A tryptophan near the start of the target chain lay against several side chains of the starting nanobody, in a site that also included arginines, a short hydrophobic stretch and the chain's C-terminal tail. The target was signal peptidase I from Actinomycetes.

Target sequence: MAWWIRVTVRGHSMSPTLHDGQRLVARRLRRHPRRGDVIVFRVPDDELPHRIKRVAAVAGDPLPDWLAPALPGLSHVPPGHVAVVGDNPRSQDSRQLGLVDCRDVLGRVPGT

Starting nanobody (VHH): EVQLVESGGGLVQAGGSLRLSCVASGININNHFLAWYRQPPGNERDWVATIHGSETDYADSVKGRFTVSRDNAKNTLYLQMNSLEPEDTATYYCWDDDEKIWGQGTLVTVSS

Predicted complex (target, then binder):
Amino acid sequence: MAWWIRVTVRGHSMSPTLHDGQRLVARRLRRHPRRGDVIVFRVPDDELPHRIKRVAAVAGDPLPDWLAPALPGLSHVPPGHVAVVGDNPRSQDSRQLGLVDCRDVLGRVPGT
Amino acid sequence: EVQLVESGGGLVQAGGSLRLSCVASGININNHFLAWYRQPPGNERDWVATIHGSETDYADSVKGRFTVSRDNAKNTLYLQMNSLEPEDTATYYCWDDDEKIWGQGTLVTVSS
Repeated sequence: MAWWIRVTVRGHSMSPTLHDGQRLVARRLRRHPRRGDVIVFRVPDDELPHRIKRVAAVAGDPLPDWLAPALPGLSHVPPGHVAVVGDNPRSQDSRQLGLVDCRDVLGRVPGT
Repeated sequence: EVQLVESGGGLVQAGGSLRLSCVASGININNHFLAWYRQPPGNERDWVATIHGSETDYADSVKGRFTVSRDNAKNTLYLQMNSLEPEDTATYYCWDDDEKIWGQGTLVTVSS
């Protein structure tokens, strides 16, 4: 089993931090992601093999103000999940994608 | 003080060789996830090579020409670059993913 995976950035959701077509590696995690990590994760039933976003909040954190209206009845990020955001302010985030199950996280992008 | 300092860059003719060094101070890099990146003029920083333990991996564009290695006794990461091409022209950076630090970079210019 490899300690990392090769990743090609697709799209502009992490602009200006990462650019469309950029080739990089993602380090496999042995732990849950931390706030500020840029993670590579799969979305079940998605045509794309993976998506790349920044962790905005982790289990036990209060939901960020921008996310709370999209998840009524939830005040904190539940165990085993993270909230994500793109570095591009026009990108999709957990308001559209929902919370990311940590079991779907493939790795973390070094140097971000 | 924790730092990484790259050296060994310079001007070299196509087909030539260079060895880059990245000397760590204030930390021990043994068993750290270490990588080389490069930033061609006017372009994004791209992954070049990774070493973690005895495992290495390379970008397709450098595989077979570049070798990443580590000397734990000298606390130094190396990049041996052979058969250099003009497309290898870039500022080369080392990265320690366990400490979350970059080196300052060393410029490699390959003339045709």

All structures and binding effects described here were computed, not measured. Residues are numbered sequentially along each chain, without an antibody numbering scheme.

Trial 1 made D57→E in CDR2, a mutation predicted to be beneficial. The aspartate had touched and hydrogen-bonded to target W4 while forming a salt bridge with target R6. Glutamate gave up the hydrogen bond, kept the bridge and lay against both residues. Nearby, binder D60 gained a salt bridge to target R23, and binder K63 no longer sat close to the like-charged R6. The extra methylene may have let the acid fit this basic patch more comfortably. This design became the current lead.

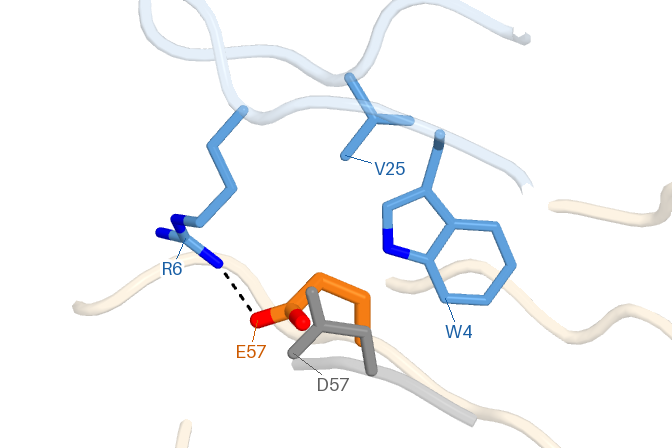
D57→E beside target W4, R6 and V25, with the old side chain in gray, the new one in orange and target residues in blue. In every panel, a dashed line is a polar contact in that particular model; the description keeps to bonds found in a majority of the models.

In trial 2, E57→K made the modelled interaction much weaker. Lysine still reached target W4 but lost both the salt bridge and the close contact with target R6. A long side chain was evidently not enough, and the position seemed to need a negative charge facing the arginine. E57 stayed.

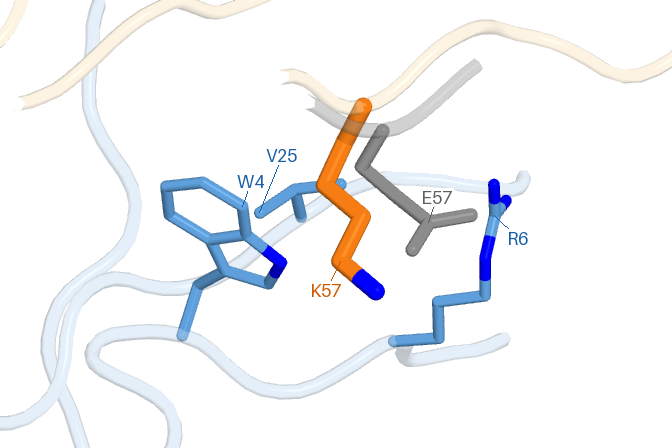
E57→K with target W4, R6 and V25.

Trial 3 combined T56→W in CDR2 with W95→Y in CDR3, and the pair was predicted to be neutral. Position 56 only grazed target W4, whichever residue it held. At 95, tryptophan had rested on target G111, while tyrosine also met P110 and hydrogen-bonded to the G111 backbone. Among the binder's lysines, K63 returned to the vicinity of target R6 and K100 left that of target R31. These changes brought no net advantage, and neither mutation was kept.

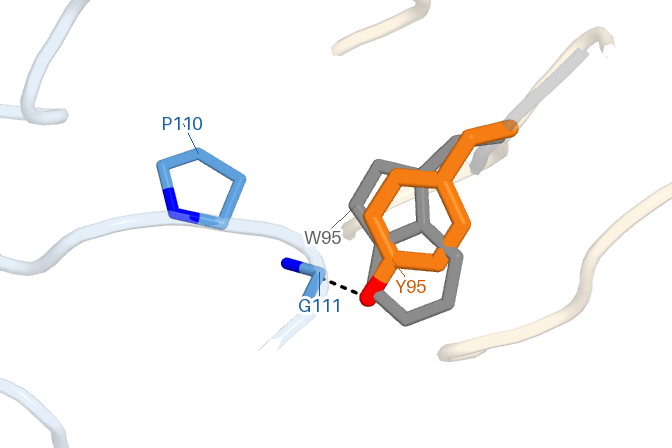
W95→Y next to target P110 and G111.

With F33→Y in CDR1 and K100→Q in CDR3, the trial 4 design was expected to be a weaker binder. Tyrosine touched the same target residues as phenylalanine: W4, R27 and P110. Glutamine removed a positive charge from near target R31 and R108, but only brushed R108. Relieving repulsion would ordinarily help, so the contacts did not explain the loss. Both mutations were dropped.

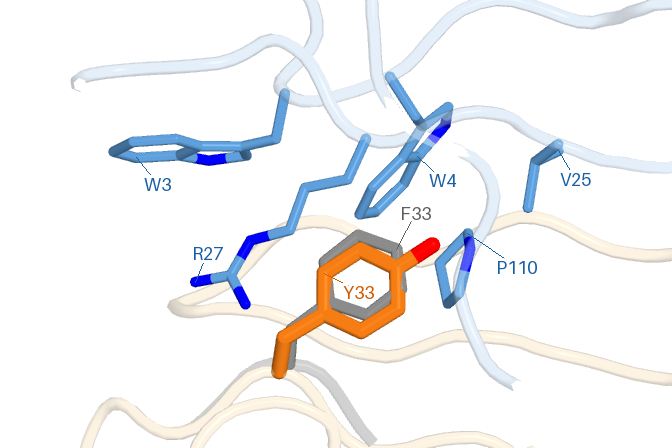
F33→Y among target W3, W4, V25, R27 and P110.

Trial 5, E55→I in CDR2, was predicted to be strongly deleterious. Glutamate had lain along target W3 and W4, whereas isoleucine kept W4 and exchanged W3 for A2. New contacts from binder H52 to target W4 and from binder D60 to target R23 did not compensate. A branched, uncharged side chain may have suited this edge of an arginine-rich site poorly, although no salt bridge was lost. The current lead kept E55.

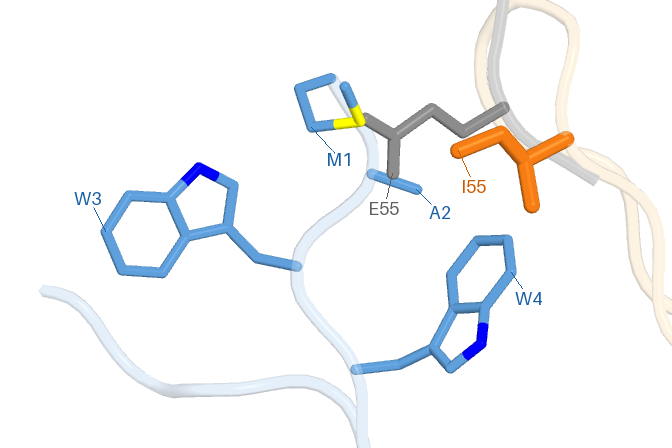
E55→I near target M1, A2, W3 and W4.

The modelled interaction got stronger in trial 6, with K100→R. Lysine had offered only a positive charge near target R31 and R108. Arginine also had like-charged neighbours, target R34 and R108, but it formed a salt bridge with target D37 and settled against R108. Its flat guanidinium group can both pair with an acid and stack on another arginine, which probably outweighed the repulsion. R100 joined E57 in the current lead.

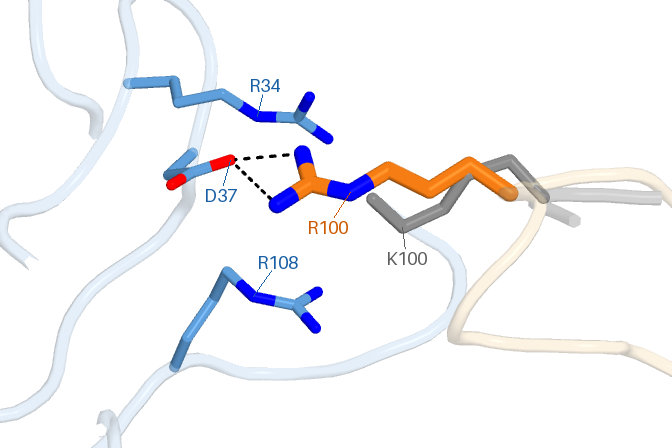
K100→R with target R34, D37 and R108.

Trial 7 paired F33→Y with R100→K and was predicted to bind far worse. Going back to lysine removed the bridge to target D37 and the close fit against target R108, while leaving like charges near each other. Y33 kept the contacts of F33. The reversal of trial 6 probably explained part of the loss, and the size of the drop suggested that tyrosine had a cost too. Neither was retained.

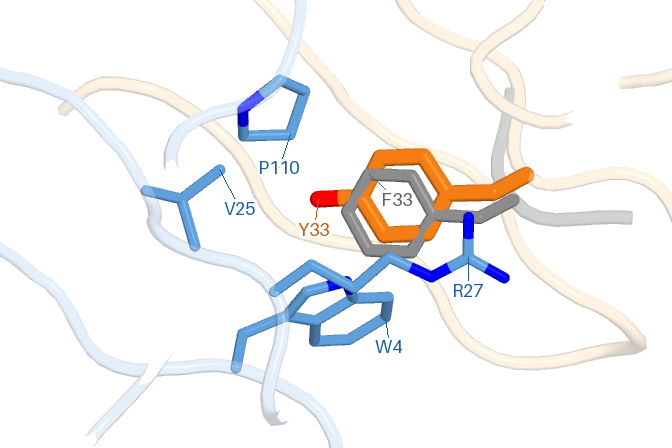
F33→Y beside target W4, V25, R27 and P110.

D97→S in CDR3, tested in trial 8, left the modelled interaction about as strong as before. Aspartate had formed salt bridges with target R27 and R108 and touched P110. Serine instead hydrogen-bonded to R108 through both its side chain and its backbone. Binder F33 and Y37 shifted their contacts from target P110 toward V25, and binder E55 lost touch with target W3. A small polar residue could apparently stand in for the acid, but the current lead kept D97.

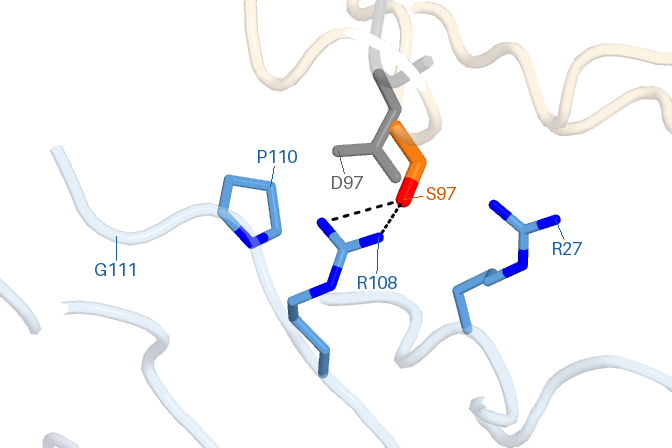
D97→S with target R27, R108, P110 and G111.

In trial 9, F33→Y together with E55→V was predicted to be deleterious. Position 33 still met target W4, R27 and P110, and valine still reached both W3 and W4, so the contacts offered no clear cause. As in trial 5, a branched hydrophobic residue had replaced the acid at 55, but here its effect could not be separated from the tyrosine's. The pair was set aside.

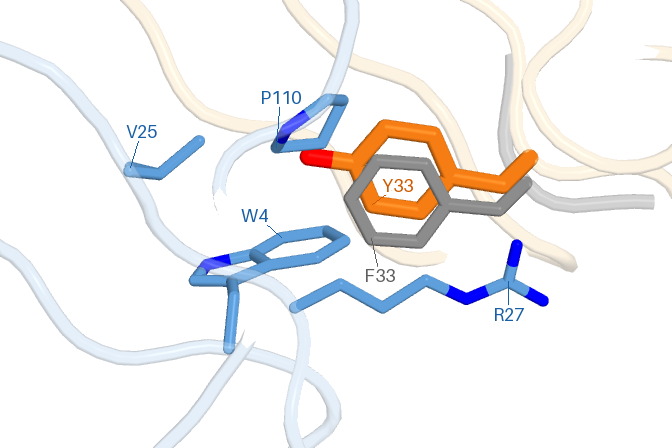
F33→Y shown with target W4, V25, R27 and P110.

Trial 10 introduced F33→Y and the CDR3 mutation D98→N, giving what was expected to be a much weaker binder. The ring at 33 traded target P110 for W3 while staying against W4 and R27. Asparagine, similar in shape to aspartate but uncharged, reduced the salt bridge with target R27 to a hydrogen bond. The lost charge pairing plausibly contributed, though neither mutation was tested alone. The current lead was unchanged.

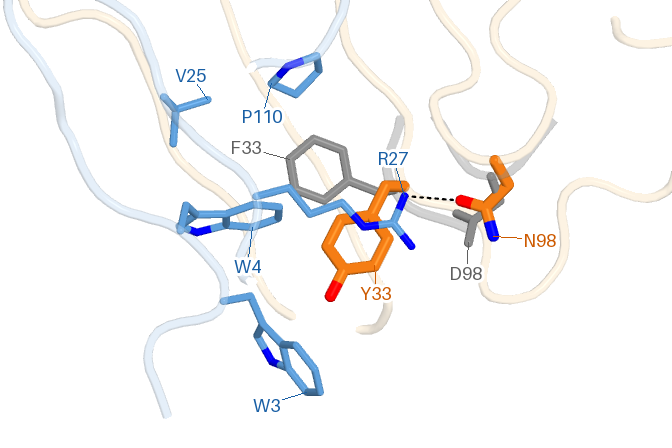
F33→Y and D98→N near target W3, W4, V25, R27 and P110.

Trial 11 brought T50→V in CDR2 together with R100→Y, and the design was predicted to bind better. Valine kept threonine's contact with target W4 and added V25, a natural partner for a nonpolar side chain. Tyrosine gave up the salt bridge to target D37 but lay across D37 and the stretch from R108 to G111, hydrogen-bonding to the backbone of V38, V109 and G111. It also brought no positive charge toward the target's arginines.

Elsewhere, binder Y37 moved its hydrogen bond from the backbone of target P110 to that of V25 and rested against L24 and P110. Binder F33 lost contact with target P110, and binder D60 lost its bridge to target R23. The broad fit of Y100 was an appealing explanation, but the gain belonged to the pair, and both mutations entered the current lead.

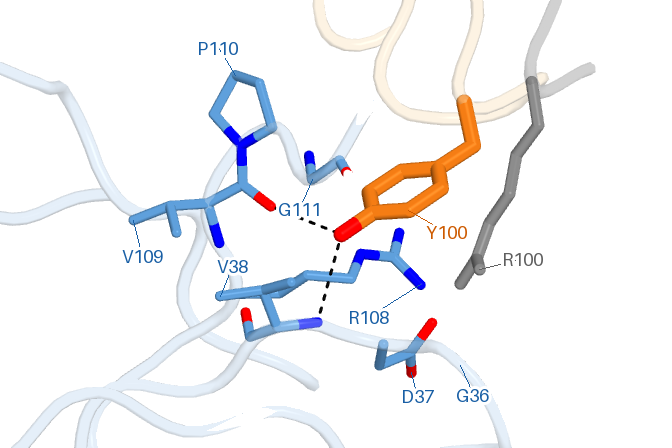
R100→Y with target G36 to V38 and R108 to G111.

The modelled interaction got weaker with F33→D in trial 12. Phenylalanine had leaned on target W4 and R27. Aspartate kept both neighbours, formed a salt bridge with R27 and hydrogen-bonded to target W3. However, binder Y37 lost its close fit against target L24 and P110, and its hydrogen bond returned from V25 to the P110 backbone. The added polar contacts seemingly could not replace an aromatic surface, perhaps because a partly buried acid is costly to strip of water. F33 remained.

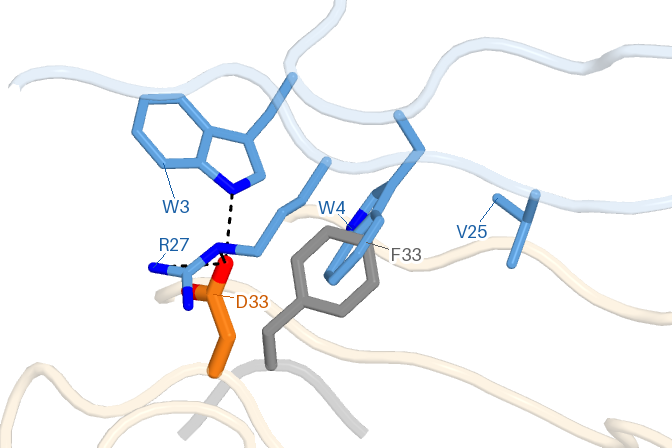
F33→D beside target W3, W4, V25 and R27.

Trial 13, which joined H52→V in CDR2 to Y100→K, was predicted to be deleterious. Valine reached target W4 as well as W3, which histidine had already touched. Lysine lost all of tyrosine's surface contacts and backbone hydrogen bonds and put a positive charge back near target R108. Binder F33 also slipped off target W4, and binder Y37 off L24 and V25. The change at 100 looked the likelier cause, though it was not isolated, and both mutations were discarded.

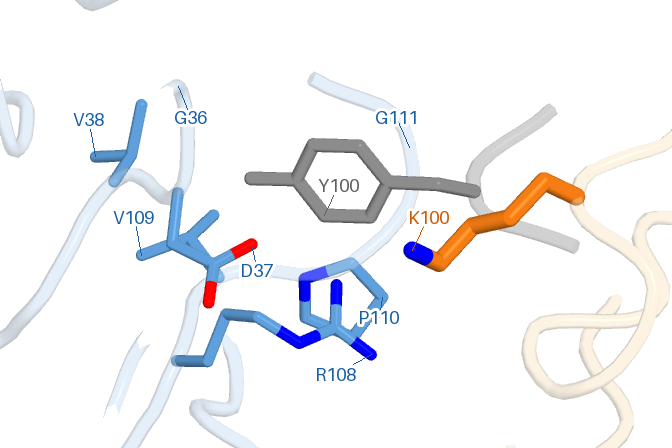
Y100→K with target G36 to V38 and R108 to G111.

Carrying E55→M and D97→Y, the trial 14 design was predicted to bind worse. Methionine held on to target W3 but not W4. Tyrosine replaced the salt bridges to target R27 and R108 with contacts along V25, R27 and P110 and a hydrogen bond to the V25 backbone. Meanwhile, binder V50 lost target V25, and binder Y100 lost its hydrogen bond to target V38. Either mutation could have contributed, and neither was carried forward.

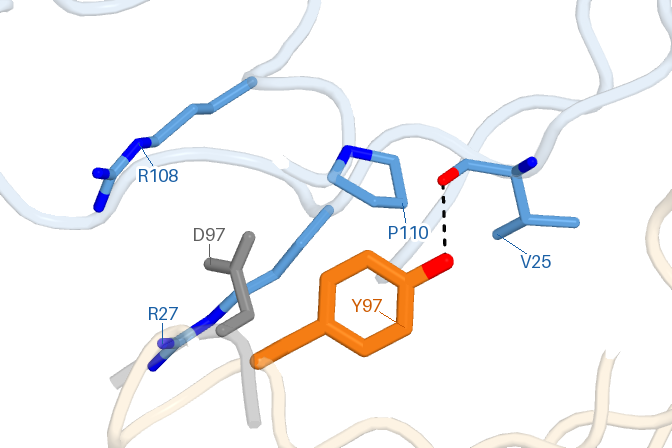
D97→Y among target V25, R27, R108 and P110.

Trial 15 tested D97→Y alone, and this too was expected to be a weaker binder. Tyrosine made the same exchange of contacts, so the methionine was not needed for a loss. Again binder Y100 lost its bond to target V38, and binder W102 left target T112 while gaining a hydrogen bond to the G111 backbone. Since serine had been tolerated without the salt bridges, albeit before Y100 was present, the ring's bulk may have mattered more than the missing charge. D97 stayed.

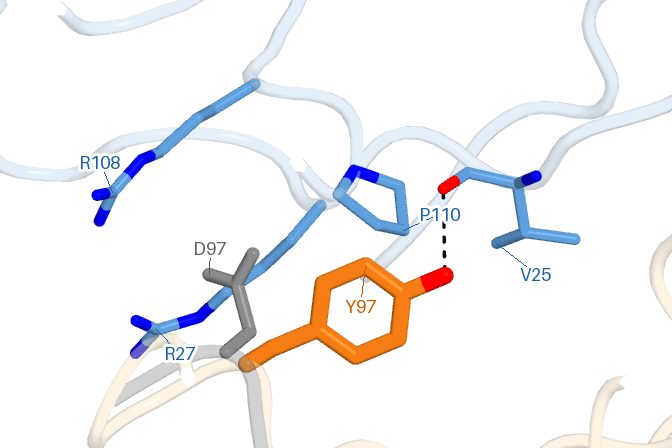
D97→Y shown with target V25, R27, R108 and P110.

In trial 16, W95→M and D98→W were together predicted to be severely deleterious. In the current lead, W95 rested on target P110 and D98 formed a salt bridge with target R27. The mutant could not be placed reliably on the target, so its new contacts were unknown. Removing an aromatic contact and a charge pair at once was a possible cause, and the pair was not adopted.

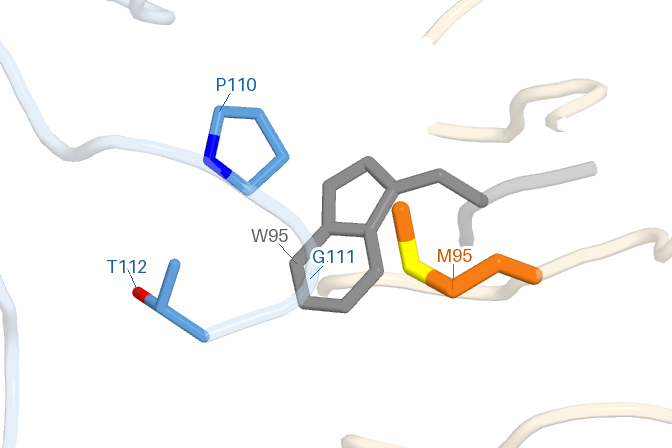
W95→M near target P110, G111 and T112.

The best design overall came from trial 11. It differed from the start by T50→V, D57→E and K100→Y, and it was predicted to bind far better than the starting nanobody, with a confidently modelled interface.

Final sequence: EVQLVESGGGLVQAGGSLRLSCVASGININNHFLAWYRQPPGNERDWVAVIHGSETEYADSVKGRFTVSRDNAKNTLYLQMNSLEPEDTATYYCWDDDEYIWGQGTLVTVSS

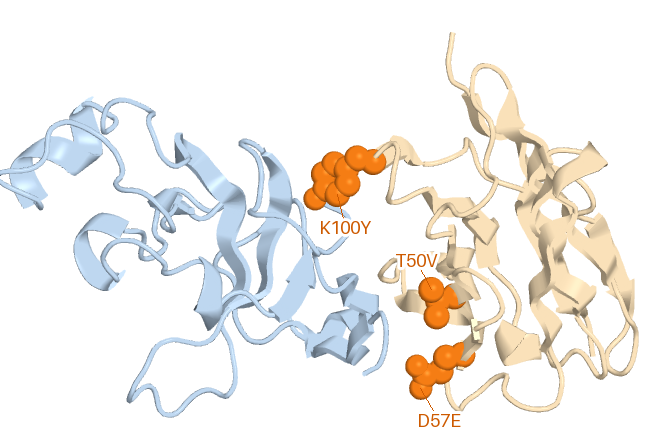
The whole final complex, with the target in pale blue, the binder in pale orange and the side chains changed from the start as orange spheres.

Overall, the predictions favored acids facing the target's arginines. Binder E57 and D60 paired with target R6, with glutamate preferred to aspartate at 57. Binder D97 and D98 paired with target R27, and D97 also with R108, although serine could serve at 97. Around target W3, W4 and V25, the favored binder had phenylalanine at 33, glutamate at 55 and a small nonpolar valine at 50. At binder position 100, arginine was preferred to lysine, and tyrosine, introduced alongside V50, did better still, lying along the target's tail and bonding to its backbone. Binder framework residues Y37, E44 to W47 and W102 supplied much of the remaining interface but were never varied.

The predictions argued against a positive charge at binder position 57, aspartate at 33, isoleucine at 55 and a bulky ring at 97. Every design with tyrosine at 33, or without the acid at 98, was also predicted to bind worse, though those mutations were only tested in pairs.